Q: An arginine on one strand of the target, a glyoxalase/bleomycin resistance protein/dioxygenase from Sphingomonadales, meets both aromatic rings and backbone from the starting nanobody. Each chain is numbered sequentially, without an antibody numbering scheme.

The target is: MAARLAKPSLDAGLVSNDLDGLIRFYNGVLGLPLAGSVDIPNVGQVTRFQVGDSVLRVLVPLDPAQPPPAGPRFSSTAGIRYLALRIGNLAETVEQVAQAGFTIAVPLHTLRPGVRVALVEDADGNTIELMEESAP

The starting nanobody is: QVQLVESGGGLVQPGGSLRLSCAASGRLSNNYALNWVRQPPGKGLEWVSGIFLKDNTTTYADSVEGRFTIIRDNDKKMVYLQMTSLKTEDTAVYYCARTHEFFSFFDYEGQGTQVTVSS

Predicted structure:
Amino acid sequence: MAARLAKPSLDAGLVSNDLDGLIRFYNGVLGLPLAGSVDIPNVGQVTRFQVGDSVLRVLVPLDPAQPPPAGPRFSSTAGIRYLALRIGNLAETVEQVAQAGFTIAVPLHTLRPGVRVALVEDADGNTIELMEESAP
Amino acid sequence: QVQLVESGGGLVQPGGSLRLSCAASGRLSNNYALNWVRQPPGKGLEWVSGIFLKDNTTTYADSVEGRFTIIRDNDKKMVYLQMTSLKTEDTAVYYCARTHEFFSFFDYEGQGTQVTVSS
Repeated sequence: MAARLAKPSLDAGLVSNDLDGLIRFYNGVLGLPLAGSVDIPNVGQVTRFQVGDSVLRVLVPLDPAQPPPAGPRFSSTAGIRYLALRIGNLAETVEQVAQAGFTIAVPLHTLRPGVRVALVEDADGNTIELMEESAP
Repeated sequence: QVQLVESGGGLVQPGGSLRLSCAASGRLSNNYALNWVRQPPGKGLEWVSGIFLKDNTTTYADSVEGRFTIIRDNDKKMVYLQMTSLKTEDTAVYYCARTHEFFSFFDYEGQGTQVTVSS
């Protein structure tokens, strides 16, 4: 028996103490639309970004969250460590991320024939993989 | 685990040529690529060129295509970057880095080799 997906996509959630920084990154730089906010009593505020058919949720808890464990790479610590976006304008997007002052952890390069990638970081240092595929 | 050691940097005039070397040791399977990346003064890393170990397909950044050539010597486990028509904007520390075809993090960067292009 397998779960029957009611929609063909996955949502993701971040916990952050810096909503303004995340808005600047996801909405301001990447252009992902804001899809509203809700206050949840005794928990915090959840703000949503629309990512195509998916939603990226940001919880700002009432009690500030602890920072994630330090490490030299996102792969140094187990867990959900990166998000990936497939985009059609990789070079332009990477330039906009850099101009806005966000970290380019791995510069734009050809990962394999027909596929270019870069790794960037949002305002909280979360790793975002930006991937561009050539049309067949 | 892999170790990558760069060499061959130096001072050269605009229009000149240099050949950088990357000696690779350790684990290098066909699922990897070897890359040249560079860091210009006061700037972040910039990818330059790559070669896929599966089939020796080569790739280049637009800024260097036609001027730089990445070359692999499988027997010596060496990768070279033949640079020609050098410009002042090519001034940087050049690094050799490994990537996996399904994982985009640059891995096992060496200590780098300085290339300075000036009159």

What does that arginine offer a binder?

A: Target Arg112 has a long stem to pack against and a positive tip that donates hydrogen bonds. Every structure here is modeled, and every verdict on binding is a prediction from that model rather than a measurement.

Q: What does the binder change F52Y do?

A: Predicted affinity falls. Binder Phe52 lies against target Thr110, Leu111, Arg112 and Pro113, whereas the tyrosine variant cannot be placed reliably. The added hydroxyl may not fit there. The starting sequence remains the working design.

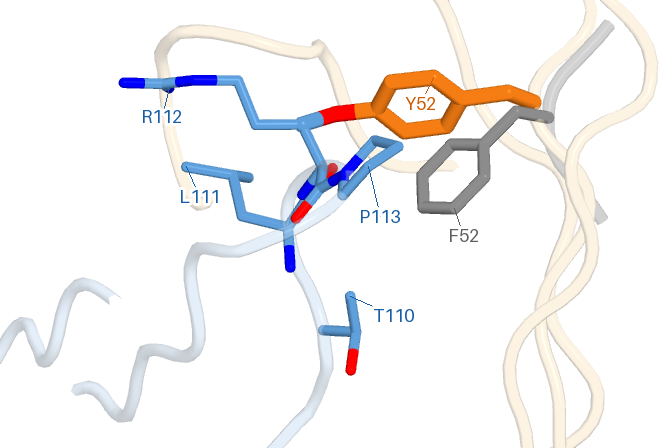
F52Y is shown with the old side chain in gray, the new one in orange, and target Thr110, Leu111, Arg112 and Pro113 in blue. Only one of the repeated predictions is pictured each time, with dashes for its possible hydrogen bonds; some don't hold up in repeat predictions, and the text doesn't count them.

Q: How about F52M with F105M?

A: The pair is disfavored by the calculation. Flexible methionines replace the binder's ring at 52 and the one resting on target Arg73 and Val106. No trustworthy arrangement emerges, and neither change can be blamed alone.

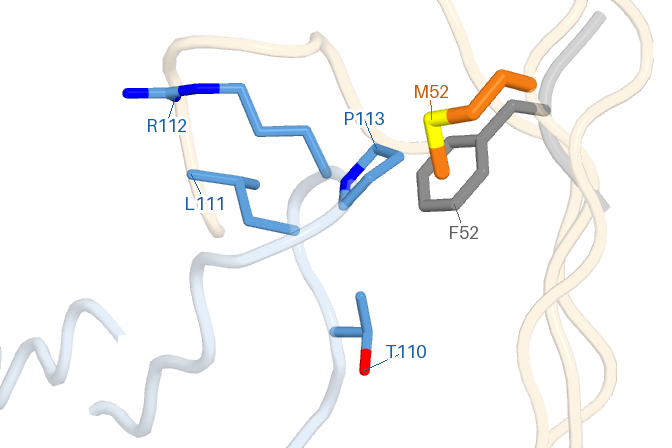
F52M is shown beside target Thr110, Leu111, Arg112 and Pro113.

Q: What happens with F102D?

A: It scores about level with the working design and is not kept. Binder Phe102 leans on target Arg112, and aspartate forms a salt bridge with it instead. The two interactions seem to be worth about the same.

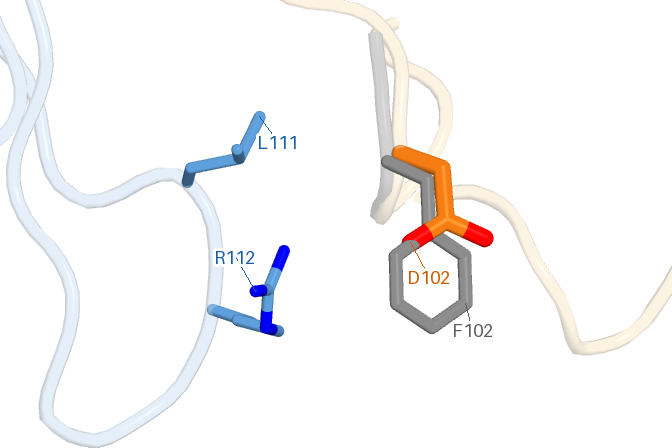
F102D appears with target Leu111 and Arg112.

Q: And E101P?

A: Predicted affinity rises, and Pro101 enters the working design. Like the glutamate, it makes a backbone hydrogen bond to target Arg112, but it also packs against that residue, while binder Phe105 gains contact with target Leu119. Proline's restricted backbone may hold the loop in a useful shape.

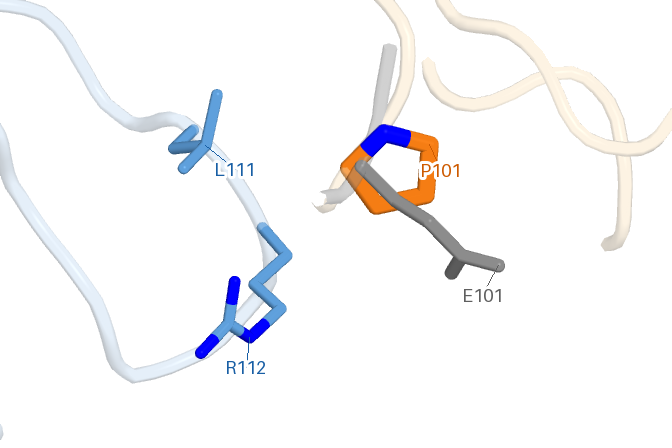
E101P appears with target Leu111 and Arg112.

Q: What does P101D do from there?

A: It scores below the working design. The backbone bond to target Arg112 survives, but binder residues 101 and 102 stop packing on it. Binder Phe105 also leaves target Phe74 and Val106. A new contact between binder Phe103 and target Tyr82 apparently cannot compensate.

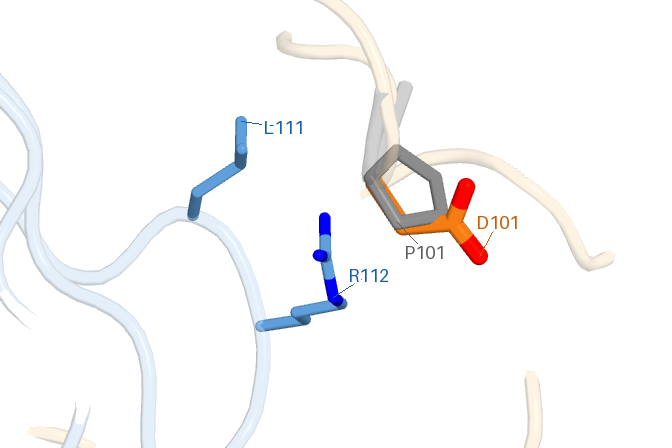
P101D is drawn next to target Leu111 and Arg112.

Q: The next step combines F52V and F103Y. How does it fare?

A: It is strongly disfavored by the calculation. Binder Phe52 had covered target Leu111 through Pro113, and binder Phe103 had met target Phe74. The variant has no dependable modeled position, so contacts cannot say whether the smaller valine or the added hydroxyl is responsible.

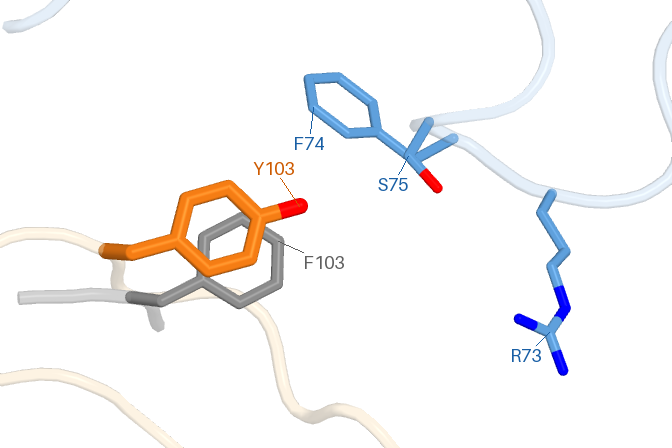
F103Y is drawn with target Arg73, Phe74 and Ser75.

Q: What about F106N?

A: That change is computed to be unfavorable. Binder Phe106 spans target Val106, Pro107 and His109, while the small, polar asparagine only grazes the valine. Binder Phe103 also loses target Phe74, and binder Phe105 loses target Val106, suggesting that the ring supports its neighbors.

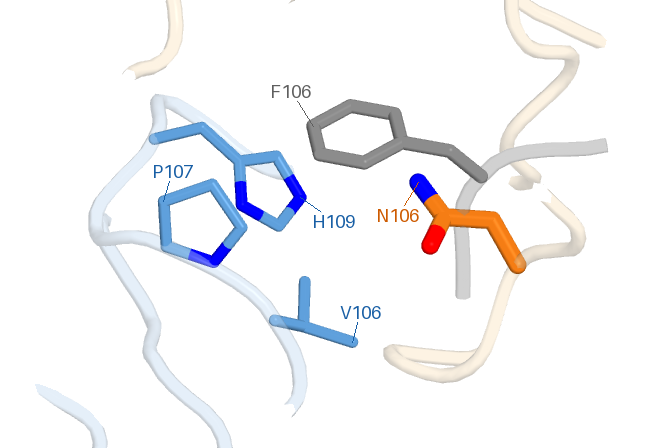
F106N is shown against target Val106, Pro107 and His109.

Q: How do F102N and F105Y do together?

A: Predicted affinity rises sharply, and both join Pro101 in the working design. Binder Asn102 trades packing on target Arg112 for a hydrogen bond. Binder Tyr105 keeps the ring's contacts with target Arg73, Phe74, Val106 and Leu119 and adds a hydrogen bond to the backbone of Phe74. Binder Phe103 also reaches target Ser75. Adding polar anchors while keeping the ring at 105 plausibly helps, but the credit cannot be divided.

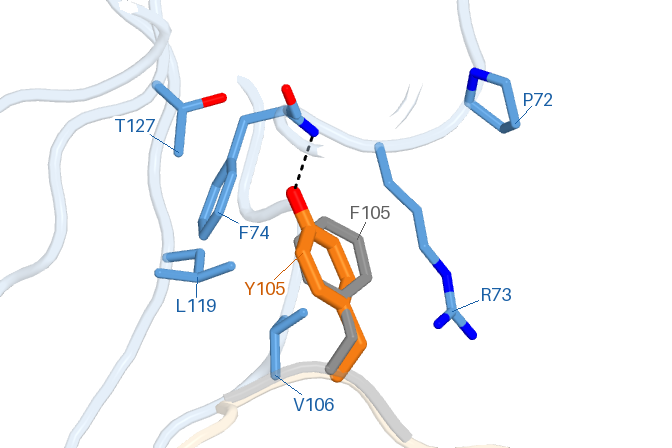
F105Y is shown among target Pro72, Arg73, Phe74, Val106, Leu119 and Thr127.

Q: And F103T with Y105W?

A: This step scores far below the working design. Binder Thr103 gives up target Phe74 and Ser75 and merely brushes Leu111. Binder Trp105 retains only packing on target Phe74, without the hydrogen bond. Although binder Ser104 gains packing on target Glu129, the salt bridge from binder Asp107 to target Arg73 breaks. Either change could be unseating the loop.

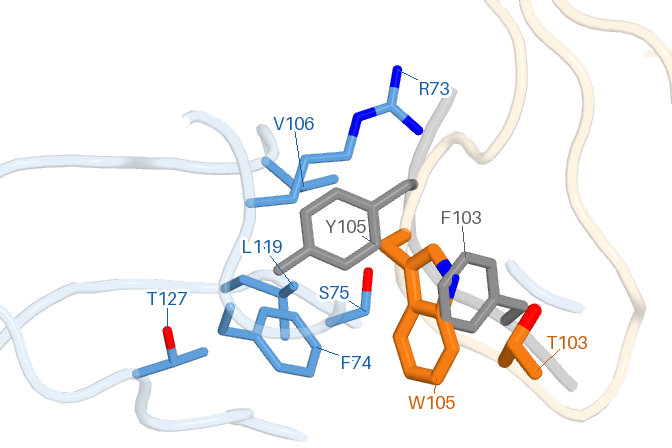
Y105W and F103T appear with target Arg73, Phe74, Ser75, Val106, Leu119 and Thr127.

Q: What comes of D107Y?

A: Predicted affinity falls steeply. The salt bridge to target Arg73 goes, and the tyrosine finds no lasting partner. The hydrogen bonds from binder Asn102 and Tyr105 vanish too, as does binder Phe103's contact with target Ser75. The charge pair may therefore steady much of the loop.

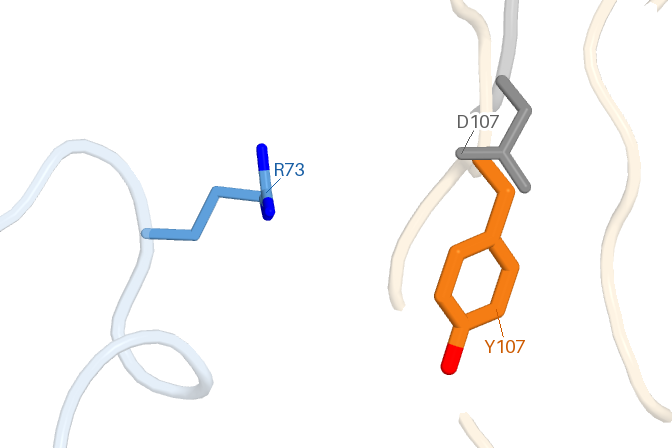
D107Y is drawn beside target Arg73.

Q: How does P101Y compare?

A: It is far inferior by the score. Binder Tyr101 keeps the backbone bond and packing with target Arg112 and even reaches Pro113. However, binder Tyr105 loses its bond to target Phe74, and binder Phe103 leaves target Ser75. The local gain seems to cost fit farther along the loop.

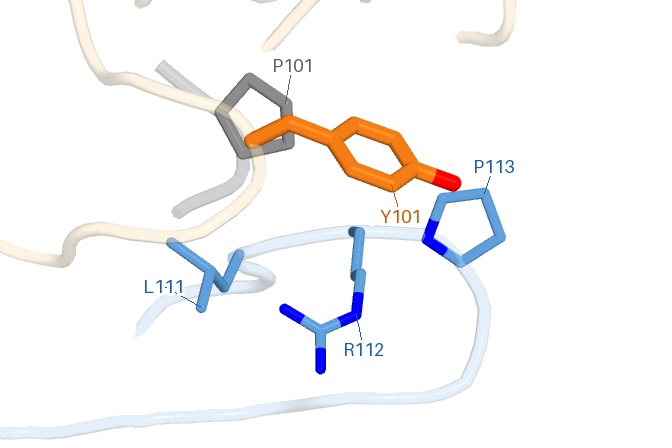
P101Y is shown with target Leu111, Arg112 and Pro113.

Q: What about D107W?

A: The calculation strongly disfavors it. Tryptophan cannot replace the salt bridge to target Arg73 and makes no persistent contact. As with tyrosine, binder Asn102 and Tyr105 lose their hydrogen bonds, and binder Phe103 loses target Ser75. Aromatic bulk looks like a poor substitute for a compact acid.

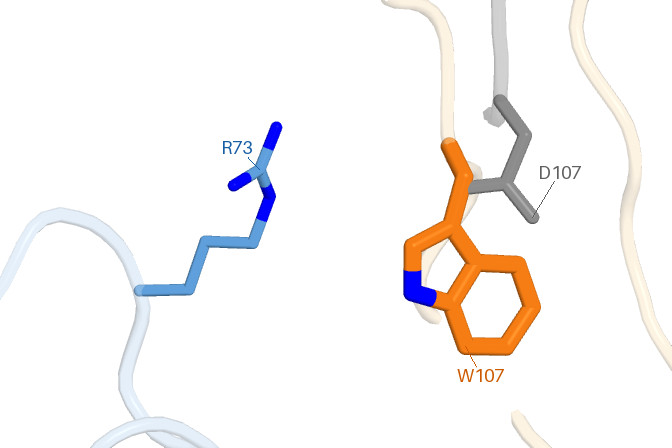
D107W appears next to target Arg73.

Q: And P101G?

A: Predicted affinity falls a long way. Glycine preserves the backbone bond to target Arg112 but not the packing, and binder Tyr105 loses its hold on target Phe74 and Leu119. Since glutamate, aspartate, tyrosine and glycine all trail proline, backbone restraint is a likelier explanation than size.

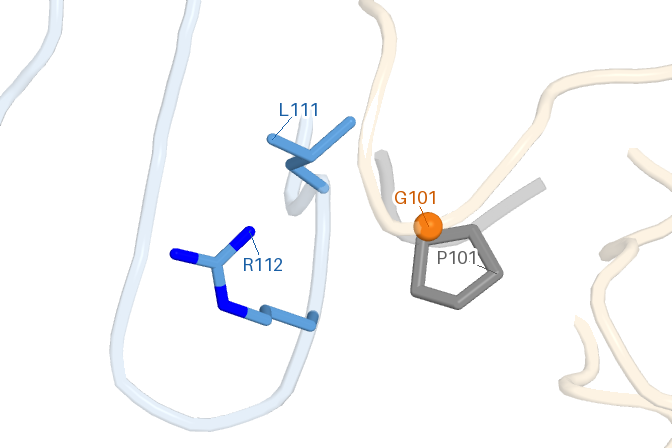
P101G is drawn with target Leu111 and Arg112.

Q: What does F103K with S104P give?

A: The combination is computed to be unfavorable. Binder Lys103 abandons target Phe74 and Ser75 for a faint touch on Leu111. Binder Pro104 still sits on target Val117 and Leu119, but exchanges serine's hydrogen bond to Glu129 for a backbone bond to His109. Either loss could matter.

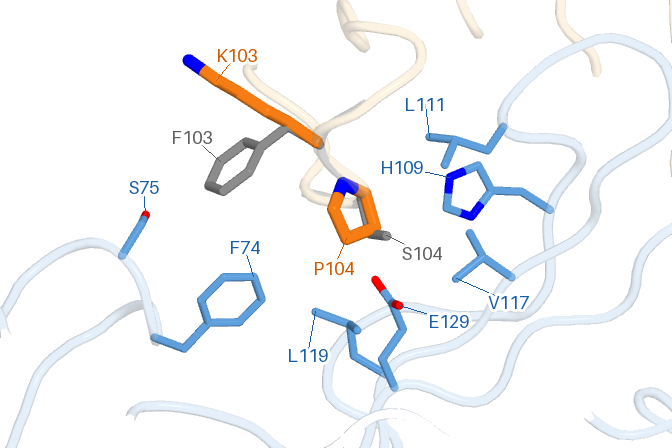
S104P and F103K are shown among target Phe74, Ser75, His109, Leu111, Val117, Leu119 and Glu129.

Q: How does T99H fare?

A: It is favored by the calculation, so His99 joins the working design. Binder Thr99 hardly reaches target His109, whereas the longer histidine rests on target Leu111 and hydrogen bonds to its backbone. That apparently outweighs the packing lost between binder Pro101 and target Arg112, and between binder Phe103 and target Ser75.

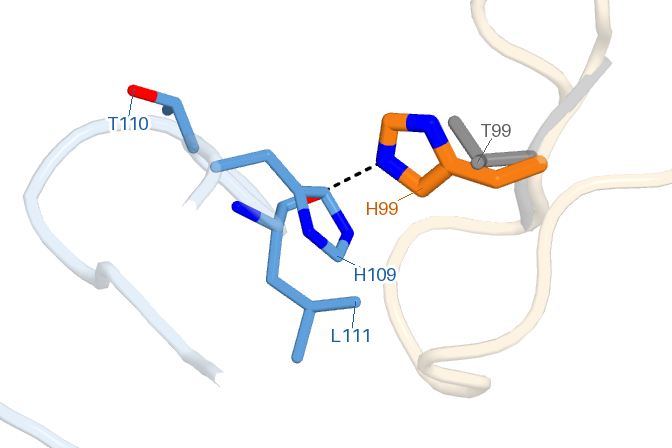
T99H appears with target His109, Thr110 and Leu111.

Q: What happens with D107T?

A: It is inferior by the score. Neutral threonine only skims target Arg73, where aspartate made a salt bridge. With no other contacts lost, this step points more directly to the value of the charge.

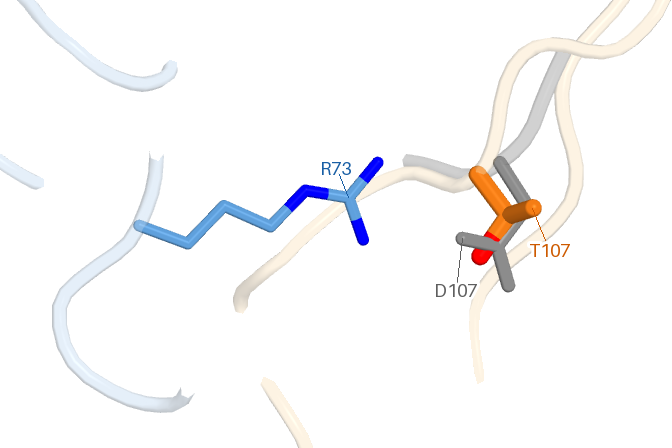
D107T is shown beside target Arg73.

Q: How about F52I with F106L?

A: The pair scores below the working design. Of the target stretch from Thr110 to Pro113, binder Ile52 touches only the proline. Binder Leu106 still covers target Val106, Pro107 and His109, but lacks the backbone hydrogen bond that Phe106 makes to target Arg73 in the working design.

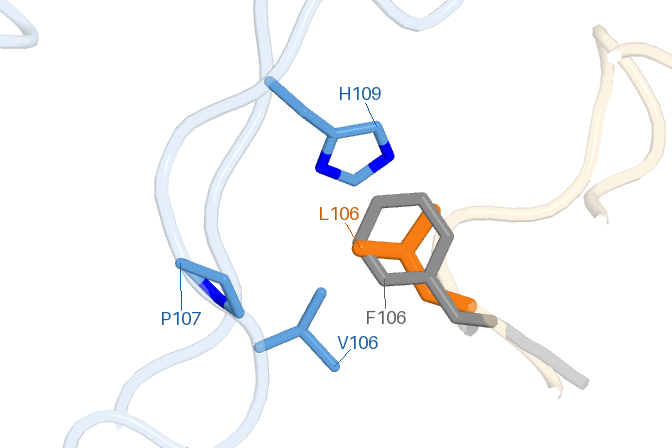
F106L is drawn against target Val106, Pro107 and His109.

Q: And F52I alone?

A: Predicted affinity falls sharply. Binder Ile52 keeps target Arg112 and Pro113 but loses Thr110 and Leu111. Binder Thr57 picks up target Pro113, yet binder Tyr105 and Phe106 lose their hydrogen bonds to target Phe74 and Arg73. A branched side chain seems unable to stand in for the flat ring. Leu106 apparently softens the damage in the previous step, though the contacts do not clearly explain why.

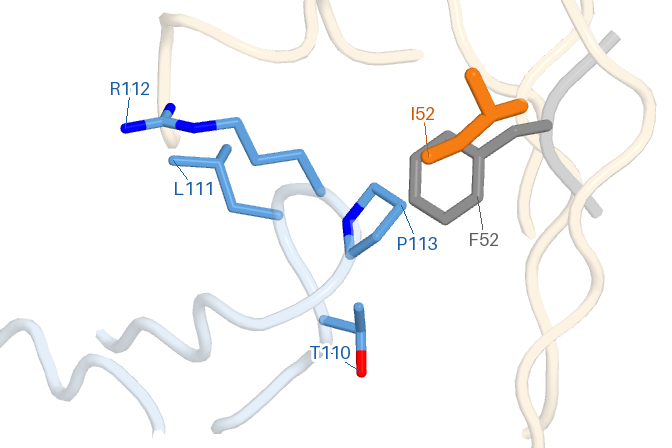
F52I is shown with target Thr110, Leu111, Arg112 and Pro113.

Q: Which design comes out best overall?

A: The one carrying T99H, E101P, F102N and F105Y. It scores far above the start, and its interface is predicted with confidence.

Its sequence is: QVQLVESGGGLVQPGGSLRLSCAASGRLSNNYALNWVRQPPGKGLEWVSGIFLKDNTTTYADSVEGRFTIIRDNDKKMVYLQMTSLKTEDTAVYYCARHHPNFSYFDYEGQGTQVTVSS

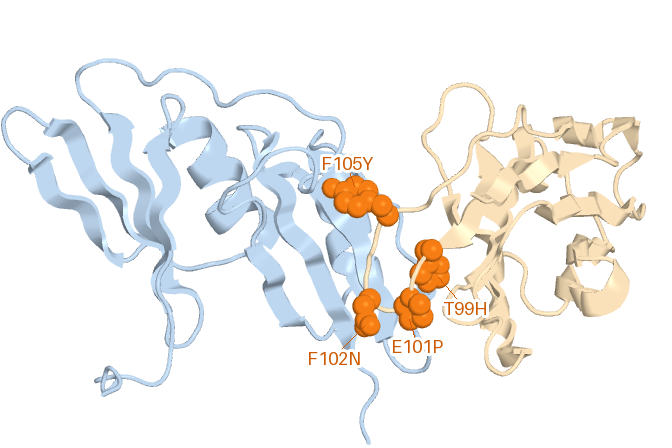
The whole final complex is shown with the target in pale blue, the binder in pale orange, and the side chains that differ from the start as orange spheres.

Q: So what does this target want from a binder?

A: The predictions favor aromatic packing held in place by polar anchors. Along target His109 to Pro113, binder Trp47, Phe52 and Thr59 supply the packing, His99 bonds to the backbone, and Pro101 and Asn102 engage Arg112. Proline is the preferred residue at 101, while 102 appears more tolerant.

Farther along the binder loop, they favor Phe103 against target Phe74, the small Ser104 over target Val117 and Leu119 with a bond to Glu129, and Tyr105 both packing and bonding to target Phe74. Binder position 106 suits a large hydrophobic side chain, and 107 a short acid facing target Arg73.

They argue against replacing binder Phe52 or Pro101, putting a small polar residue at 106, or removing the charge at 107, especially for a bulky ring. Replacements of Phe103 and Ser104, and methionine or tryptophan at 105, are disfavored only as parts of pairs, so those warnings are less certain.